# Minibinder against a *Corynebacterium* META domain-containing protein: substitution log

V67 is the landmark of this site: a valine exposed on a strand of the target, with V66 and G68 on either side. Nearby strand residues H58, A60, F61, T65, P74 and T76 add a mix of oily and polar surface. Charge comes from D69, also in a strand, and from D63, D103, R105 and R107 in loops. The target is a META domain-containing protein from *Corynebacterium*, and the sequence below may be only one domain of it.

The binder is a 66-residue, three-helix minibinder. In the starting model, helix 1 meets V67 with F19, F23 and R26, joined by F27 just after the helix. Helix 2 contributes D37, Y38, V42 and E45, and helix 3 has no listed contact. Each substitution below is made on the incumbent, the best design so far. The structures are models, and every effect on binding is a computed estimate that no experiment has tested.

Target sequence: MGTRLRTPAVVGVLGVLLLTGCSQGQAPVVSSNWQVTNVYTDDEHPSVLPDTLAGRAHLAFGDSTVVGDTGCAPFTGSVDFLDGEGEQVAATDPAAATFEFRDLRVREDVGCEGAELYFHEGLLGVLGAGALTVSRPQDGELLLTDAGDPAVDKRGIRLTTSS

Starting binder sequence: PPPVDREDYPNLSESDLFFLERFVDRFPDLTPDEFRDYMSDVFAEMSPESAREFFELYLDLFRRRQ

## 1. F23L/Y38R

Two aromatics are replaced. On helix 1, the binder's F23 lies against the target's V67 and T76. On helix 2, the binder's Y38 covers T76 and R105.

The design is predicted to bind much worse, so the starting binder remains the incumbent. L23 now makes only slight contact with V67 and T76, while R38 hydrogen-bonds to T76 and still touches R105. A likely reason is lost aromatic surface, made worse by placing a positive arginine beside the target's own R105. The pair doesn't show which substitution costs more.

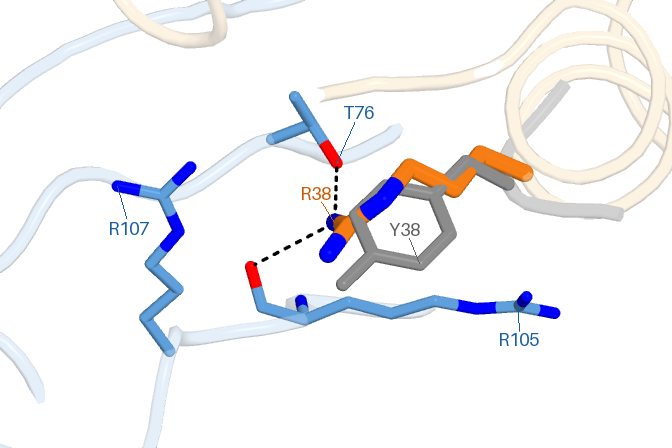
Close-up of Y38R with target residues T76, R105 and R107; the old side chain is gray, the new one orange and the target's residues blue. These views use one predicted model apiece and draw its polar contacts as dashes; only those that persist from model to model count as bonds in the text.

## 2. R22Q/Y38R

Y38R returns, this time with a change at R22 on helix 1. R22 hydrogen-bonds to the target's N33 and rests on A60; Y38 again starts against T76 and R105.

In silico, this design underperforms the incumbent by a wide margin and is dropped. Q22 keeps A60 but loses the bond to N33, and R38 keeps T76 but not R105. Two salt bridges also disappear from the model, one between the binder's R26 and the target's D69, the other between the binder's D37 and the target's R105. Weakened charge pairing may explain the drop, though neither substitution can be blamed alone.

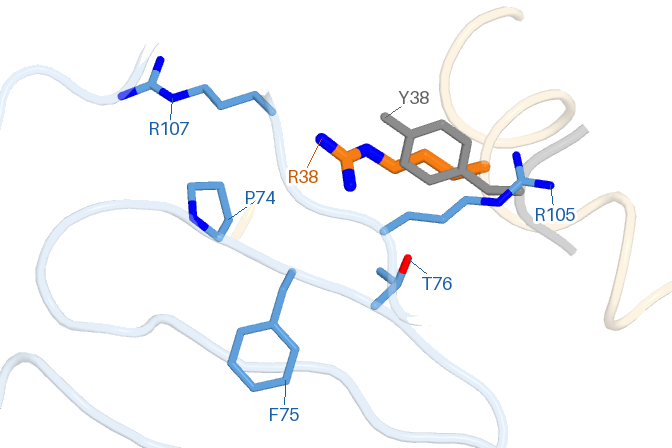
Close-up of Y38R with target residues P74, F75, T76, R105 and R107.

## 3. S15G/D37E

S15, early in helix 1, touches the target's V30 and hydrogen-bonds to D63. D37, on helix 2, forms a salt bridge with R105. The substitutions remove the first side chain and lengthen the second.

Together they are predicted to be neutral, and the incumbent is kept. G15 has only marginal contact with V30, G62 and D63, whereas E37 still pairs with R105. Glutamate carries the same negative charge as aspartate, which probably explains why that contact survives. The serine's hydrogen bond appears to contribute little here.

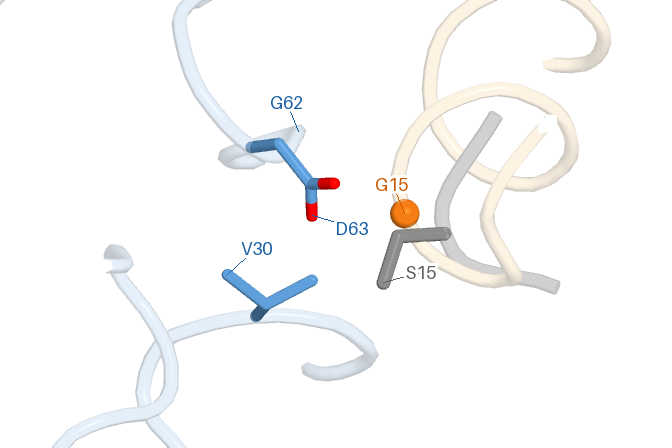
Close-up of S15G with target residues V30, G62 and D63.

## 4. Y38R/M39F

On helix 2, Y38 sits against the target's T76 and R105, and its neighbor M39 only grazes T76. Both are replaced in this design.

It is predicted to bind better than the starting binder and becomes the incumbent, so R38 and F39 are carried forward. R38 touches T76 and R105 despite sharing R105's positive charge. F39 now lies against T65, a contact M39 lacked. The larger aromatic side chain is a plausible source of the gain, but M39F is never tried without Y38R, so the credit belongs to the pair.

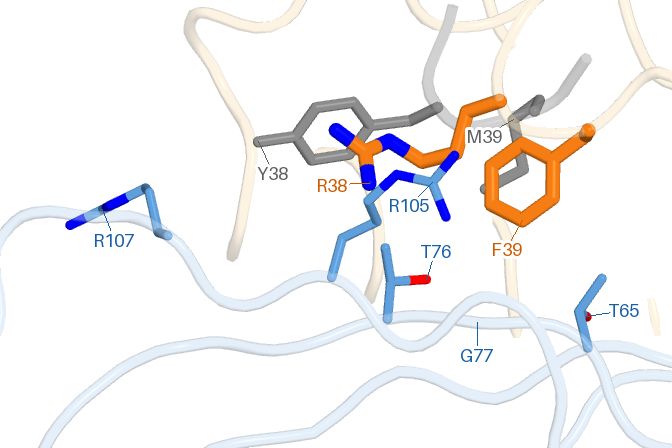
Close-up of Y38R and M39F with target residues T65, T76, G77, R105 and R107.

## 5. E14K/R22Y

E14, at the start of helix 1, is only marginally in contact with the target's S31. Further along, R22 has light contact with N33, A60 and V67. One substitution reverses a charge; the other swaps a charged chain for an aromatic one.

The design is predicted to bind worse, and the incumbent stands. K14 remains at the edge of S31. Y22, by contrast, gains a hydrogen bond to H58 and touches H58, L59, A60 and V67. Those added contacts don't explain the loss, and the model offers no clear cause. More contact at one position is evidently no guarantee of a better prediction.

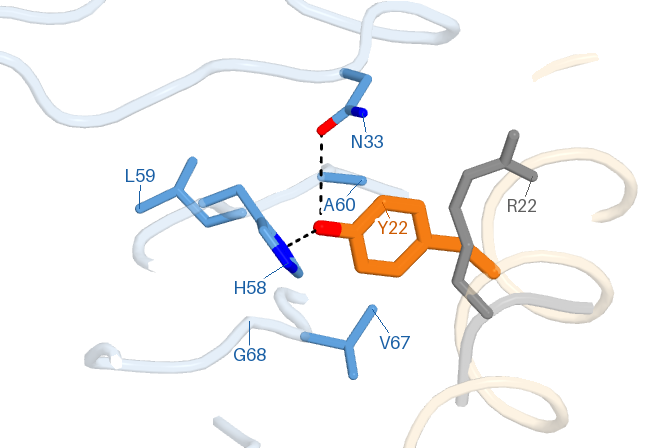
Close-up of R22Y with target residues N33, H58, L59, A60, V67 and G68.

## 6. F18M/F39Y

F18 on helix 1 lies over the target's S31, S32, N33 and A60. F39 on helix 2 rests on T65. Here F18 loses its ring, and F39 gains a hydroxyl group.

This combination is predicted to be strongly deleterious, leaving the incumbent in place. The model can't position either new side chain with confidence, so there are no reliable new contacts to read. Loss of the aromatic ring at 18 is one possible reason, and the extra polarity at 39 is another; the design doesn't separate them.

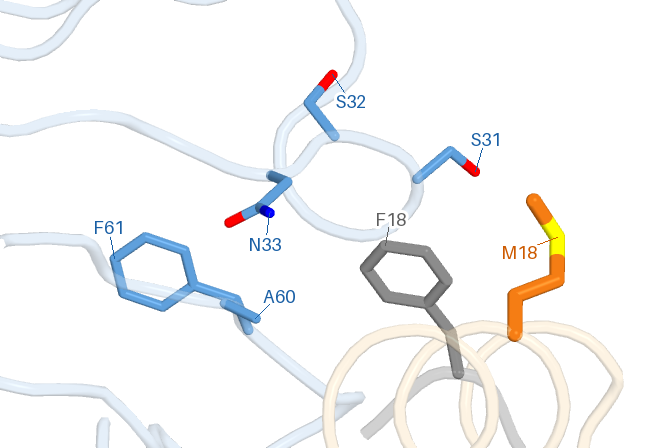
Close-up of F18M with target residues S31, S32, N33, A60 and F61.

## 7. R26I/D37E

R26 is the busiest residue on helix 1. It forms a salt bridge with the target's D69, hydrogen-bonds to H58 and touches V67, D69 and P74, while its backbone hydrogen-bonds to R107. D37 has no steady contact in this version of the incumbent.

Exchanging both leaves predicted binding about the same, and neither substitution is adopted. I26 sits against H58, V67, G68 and P74, and E37 pairs with R105. Nonpolar contact around V67 may compensate for the charge pairing lost at D69.

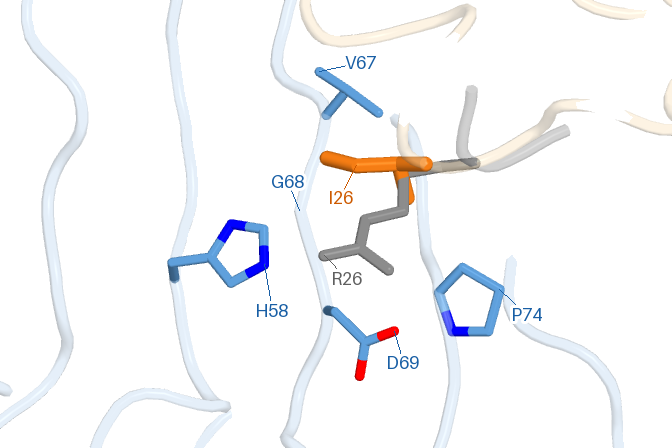
Close-up of R26I with target residues H58, V67, G68, D69 and P74.

## 8. N11H/D37E

N11 lies in the loop before helix 1 and D37 on helix 2. Neither has a steady contact with the target in the incumbent model.

No real change is predicted, and the incumbent carries on. H11 and E37 also lack steady contacts. A neutral result is unsurprising when the substituted residues don't engage the target before or after.

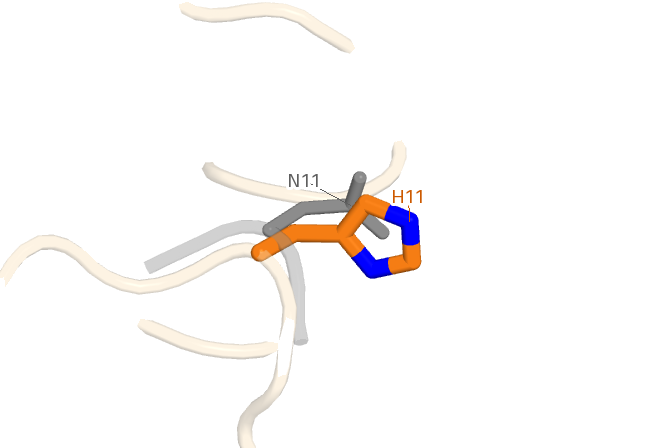
Close-up of N11H, with no target residue close enough to be drawn.

## 9. F23L/R26I

These helix 1 substitutions both fall near the target's V67. F23 touches V67 and T76. R26 has its salt bridge with D69, its hydrogen bond to H58 and its contacts with V67, D69 and P74, plus a backbone hydrogen bond to R107.

The design outperforms the incumbent in silico and replaces it; L23 and I26 join R38 and F39. L23 keeps V67 but gives up T76, and I26 rests on H58, V67 and G68. Two modest nonpolar side chains seem to suit the surface around V67, even without the salt bridge to D69. F23L isn't tested alone, so the gain is best assigned to the combination.

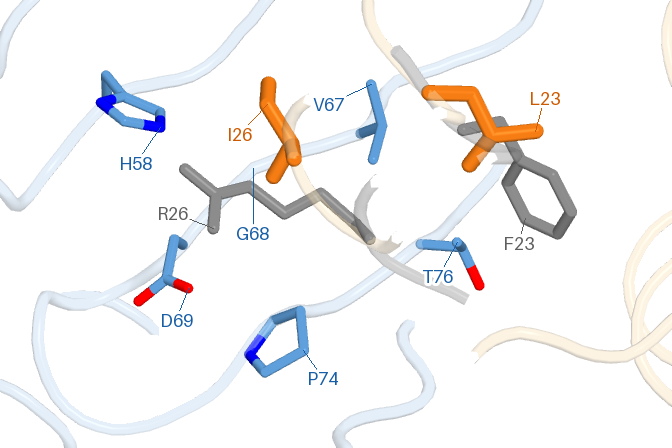
Close-up of R26I and F23L with target residues H58, V67, G68, D69, P74 and T76.

## 10. R22I/R38Q

Two arginines lose their charge. R22 hydrogen-bonds to the target's N33 and touches N33 and A60. R38 hydrogen-bonds to T76 and to the backbone of R105, and also lies against both residues.

The prediction is neutral, so the incumbent keeps its arginines. I22 shifts to V67. Q38 still touches T76 and R105 and hydrogen-bonds to the backbone of D103. Glutamine is polar, like arginine, which may be enough to preserve much of the contact at 38.

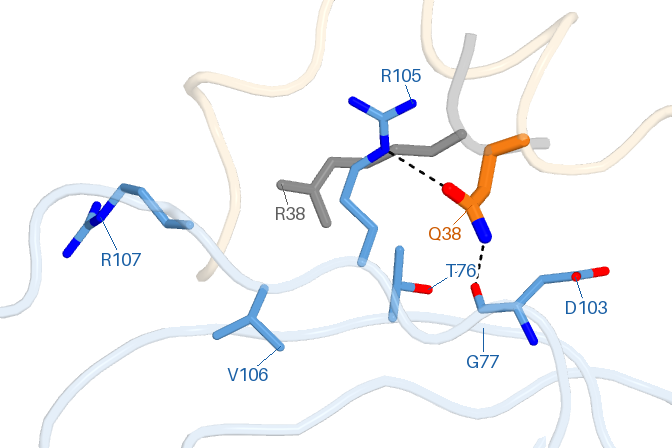
Close-up of R38Q with target residues T76, G77, D103, R105, V106 and R107.

## 11. S15H/F18H

Histidine is placed at two helix 1 positions. S15 touches the target's V30, and F18 covers S31 and S32.

Predicted binding falls sharply, and the incumbent is retained. H15 actually gains contacts, reaching V30, G62 and T92 and hydrogen-bonding to D63. H18 retains only a trace of contact, with A60. The likelier weakness is therefore at 18, where a smaller, more polar ring replaces phenylalanine, though the pair leaves this unproven.

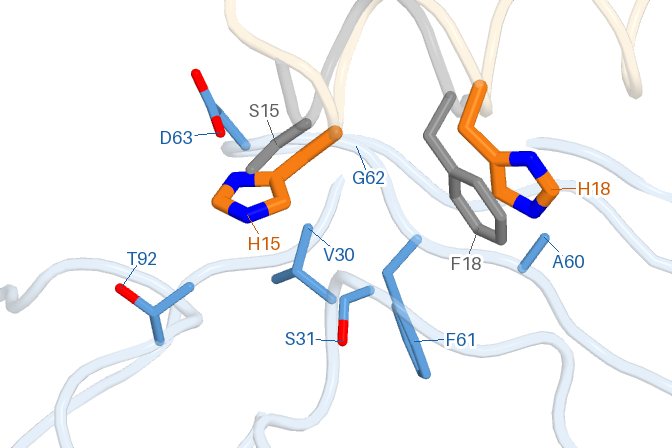
Close-up of S15H and F18H with target residues V30, S31, A60, F61, G62, D63 and T92.

## 12. I26S/V42L

I26 on helix 1 rests on the target's H58, V67 and G68. V42 on helix 2 touches T65. The first becomes small and polar, the second slightly larger.

The design is predicted to be far inferior to the incumbent, which stays unchanged. S26 has only faint contact with H58, V67, G68 and P74, while L42 still meets T65. Serine's small, polar side chain probably can't replace isoleucine's nonpolar contact, although V42L may contribute to the loss.

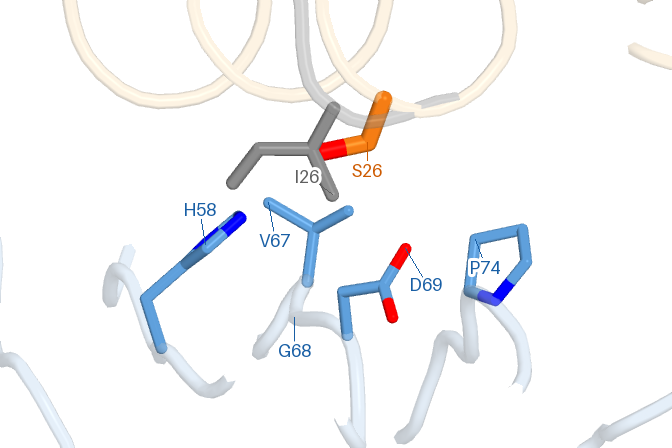
Close-up of I26S with target residues H58, V67, G68, D69 and P74.

## 13. S15G/E56D

S15 touches the target's V30. E56 is on helix 3 and has no steady contact with the target.

Predicted binding is essentially unchanged, and the incumbent continues. G15 lies only at the fringe of V30, S31, F61, G62 and D63, and D56 stays out of contact. The small serine contact seems dispensable, while E56D preserves charge away from the interface.

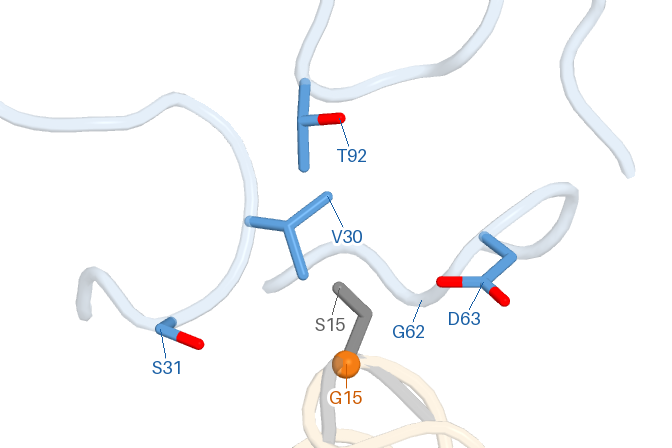
Close-up of S15G with target residues V30, S31, G62, D63 and T92.

## 14. S15G/R22Q

S15 again starts against the target's V30. R22 hydrogen-bonds to N33 and touches N33 and A60.

The pair is predicted to be neutral and isn't carried forward. G15 retains marginal contact with V30, F61, G62 and D63. Q22 keeps both the hydrogen bond to N33 and the contact with A60, so a polar, uncharged side chain appears adequate here.

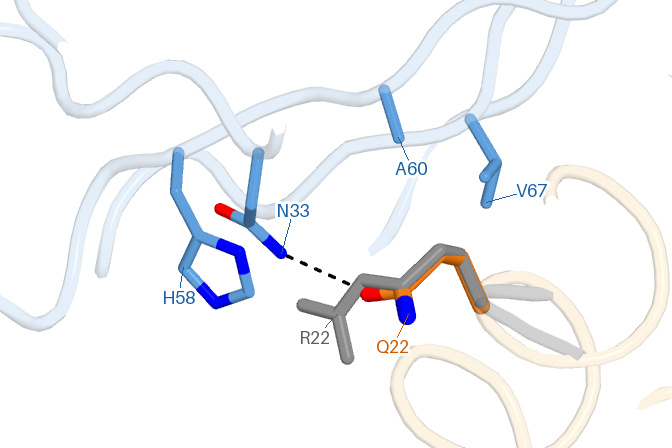
Close-up of R22Q with target residues N33, H58, A60 and V67.

## 15. L30V/D37E

L30 lies in the loop between helices 1 and 2, without a steady target contact. D37 forms a salt bridge with the target's R105.

This design performs on a par with the incumbent in silico, and the incumbent remains. V30 of the binder is also out of contact, and E37 maintains the salt bridge. Conserved charge at 37 fits the flat result.

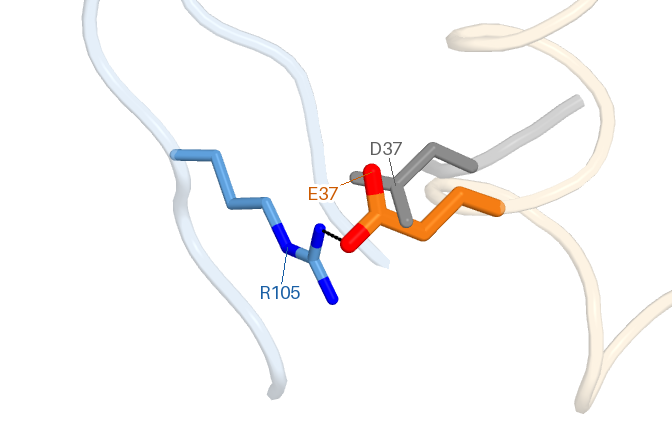
Close-up of D37E with target residue R105.

## 16. S15G/L30V

S15 touches the target's V30, while the binder's L30 has no steady contact.

Again the prediction is neutral, and the incumbent is unchanged. G15 barely meets V30, F61, G62 and D63 of the target; the binder's new V30 meets nothing steadily. Both substitutions alter little at the interface, consistent with the outcome.

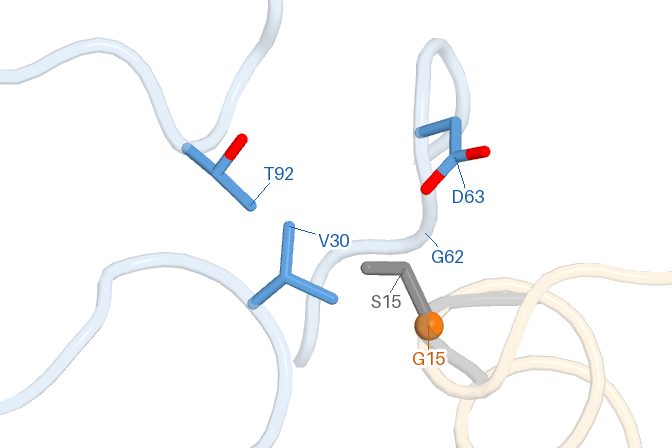
Close-up of S15G with target residues V30, G62, D63 and T92.

## The final design

The best design overall is the one reached with F23L/R26I. It differs from the start by F23L, R26I, Y38R and M39F, is predicted to bind better, and has a confidently modelled interface.

Final binder sequence: PPPVDREDYPNLSESDLFFLERLVDIFPDLTPDEFRDRFSDVFAEMSPESAREFFELYLDLFRRRQ

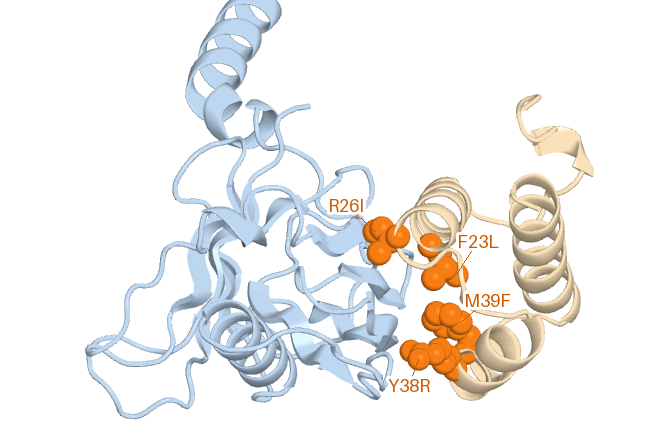
The whole final complex, with the target pale blue, the binder pale orange and the side chains that differ from the start shown as orange spheres.

## What this target wants from a binder

The predictions favor a nonpolar helix 1 face against the target's V67. In the final model, F19, L23 and I26 share that surface. Isoleucine at 26 is tolerated or favorable in the designs tried, whereas the one with serine does much worse. Leucine at 23 appears in both a poor and a successful design, so its value depends on its partners.

Position 18 appears to need a large aromatic side chain over S31 and S32: the designs with methionine or histidine there both fall sharply, though each carries a second substitution. Position 22 is best kept polar, able to reach N33 and A60. Glutamine gives mixed results there, isoleucine is neutral, and the design with tyrosine is worse.

On helix 2, a negative charge at 37 suits the target's R105, and aspartate and glutamate look interchangeable. Phenylalanine at 39 can cover T65, but its benefit is seen only alongside R38. Arginine at 38 succeeds only in that company, and glutamine there looks neutral.

Position 15 tolerates glycine throughout, so its small contact offers little to gain. The main things to avoid are small or polar replacements where the helix meets V67, loss of the aromatic at 18, and judging a substitution by its number of contacts alone.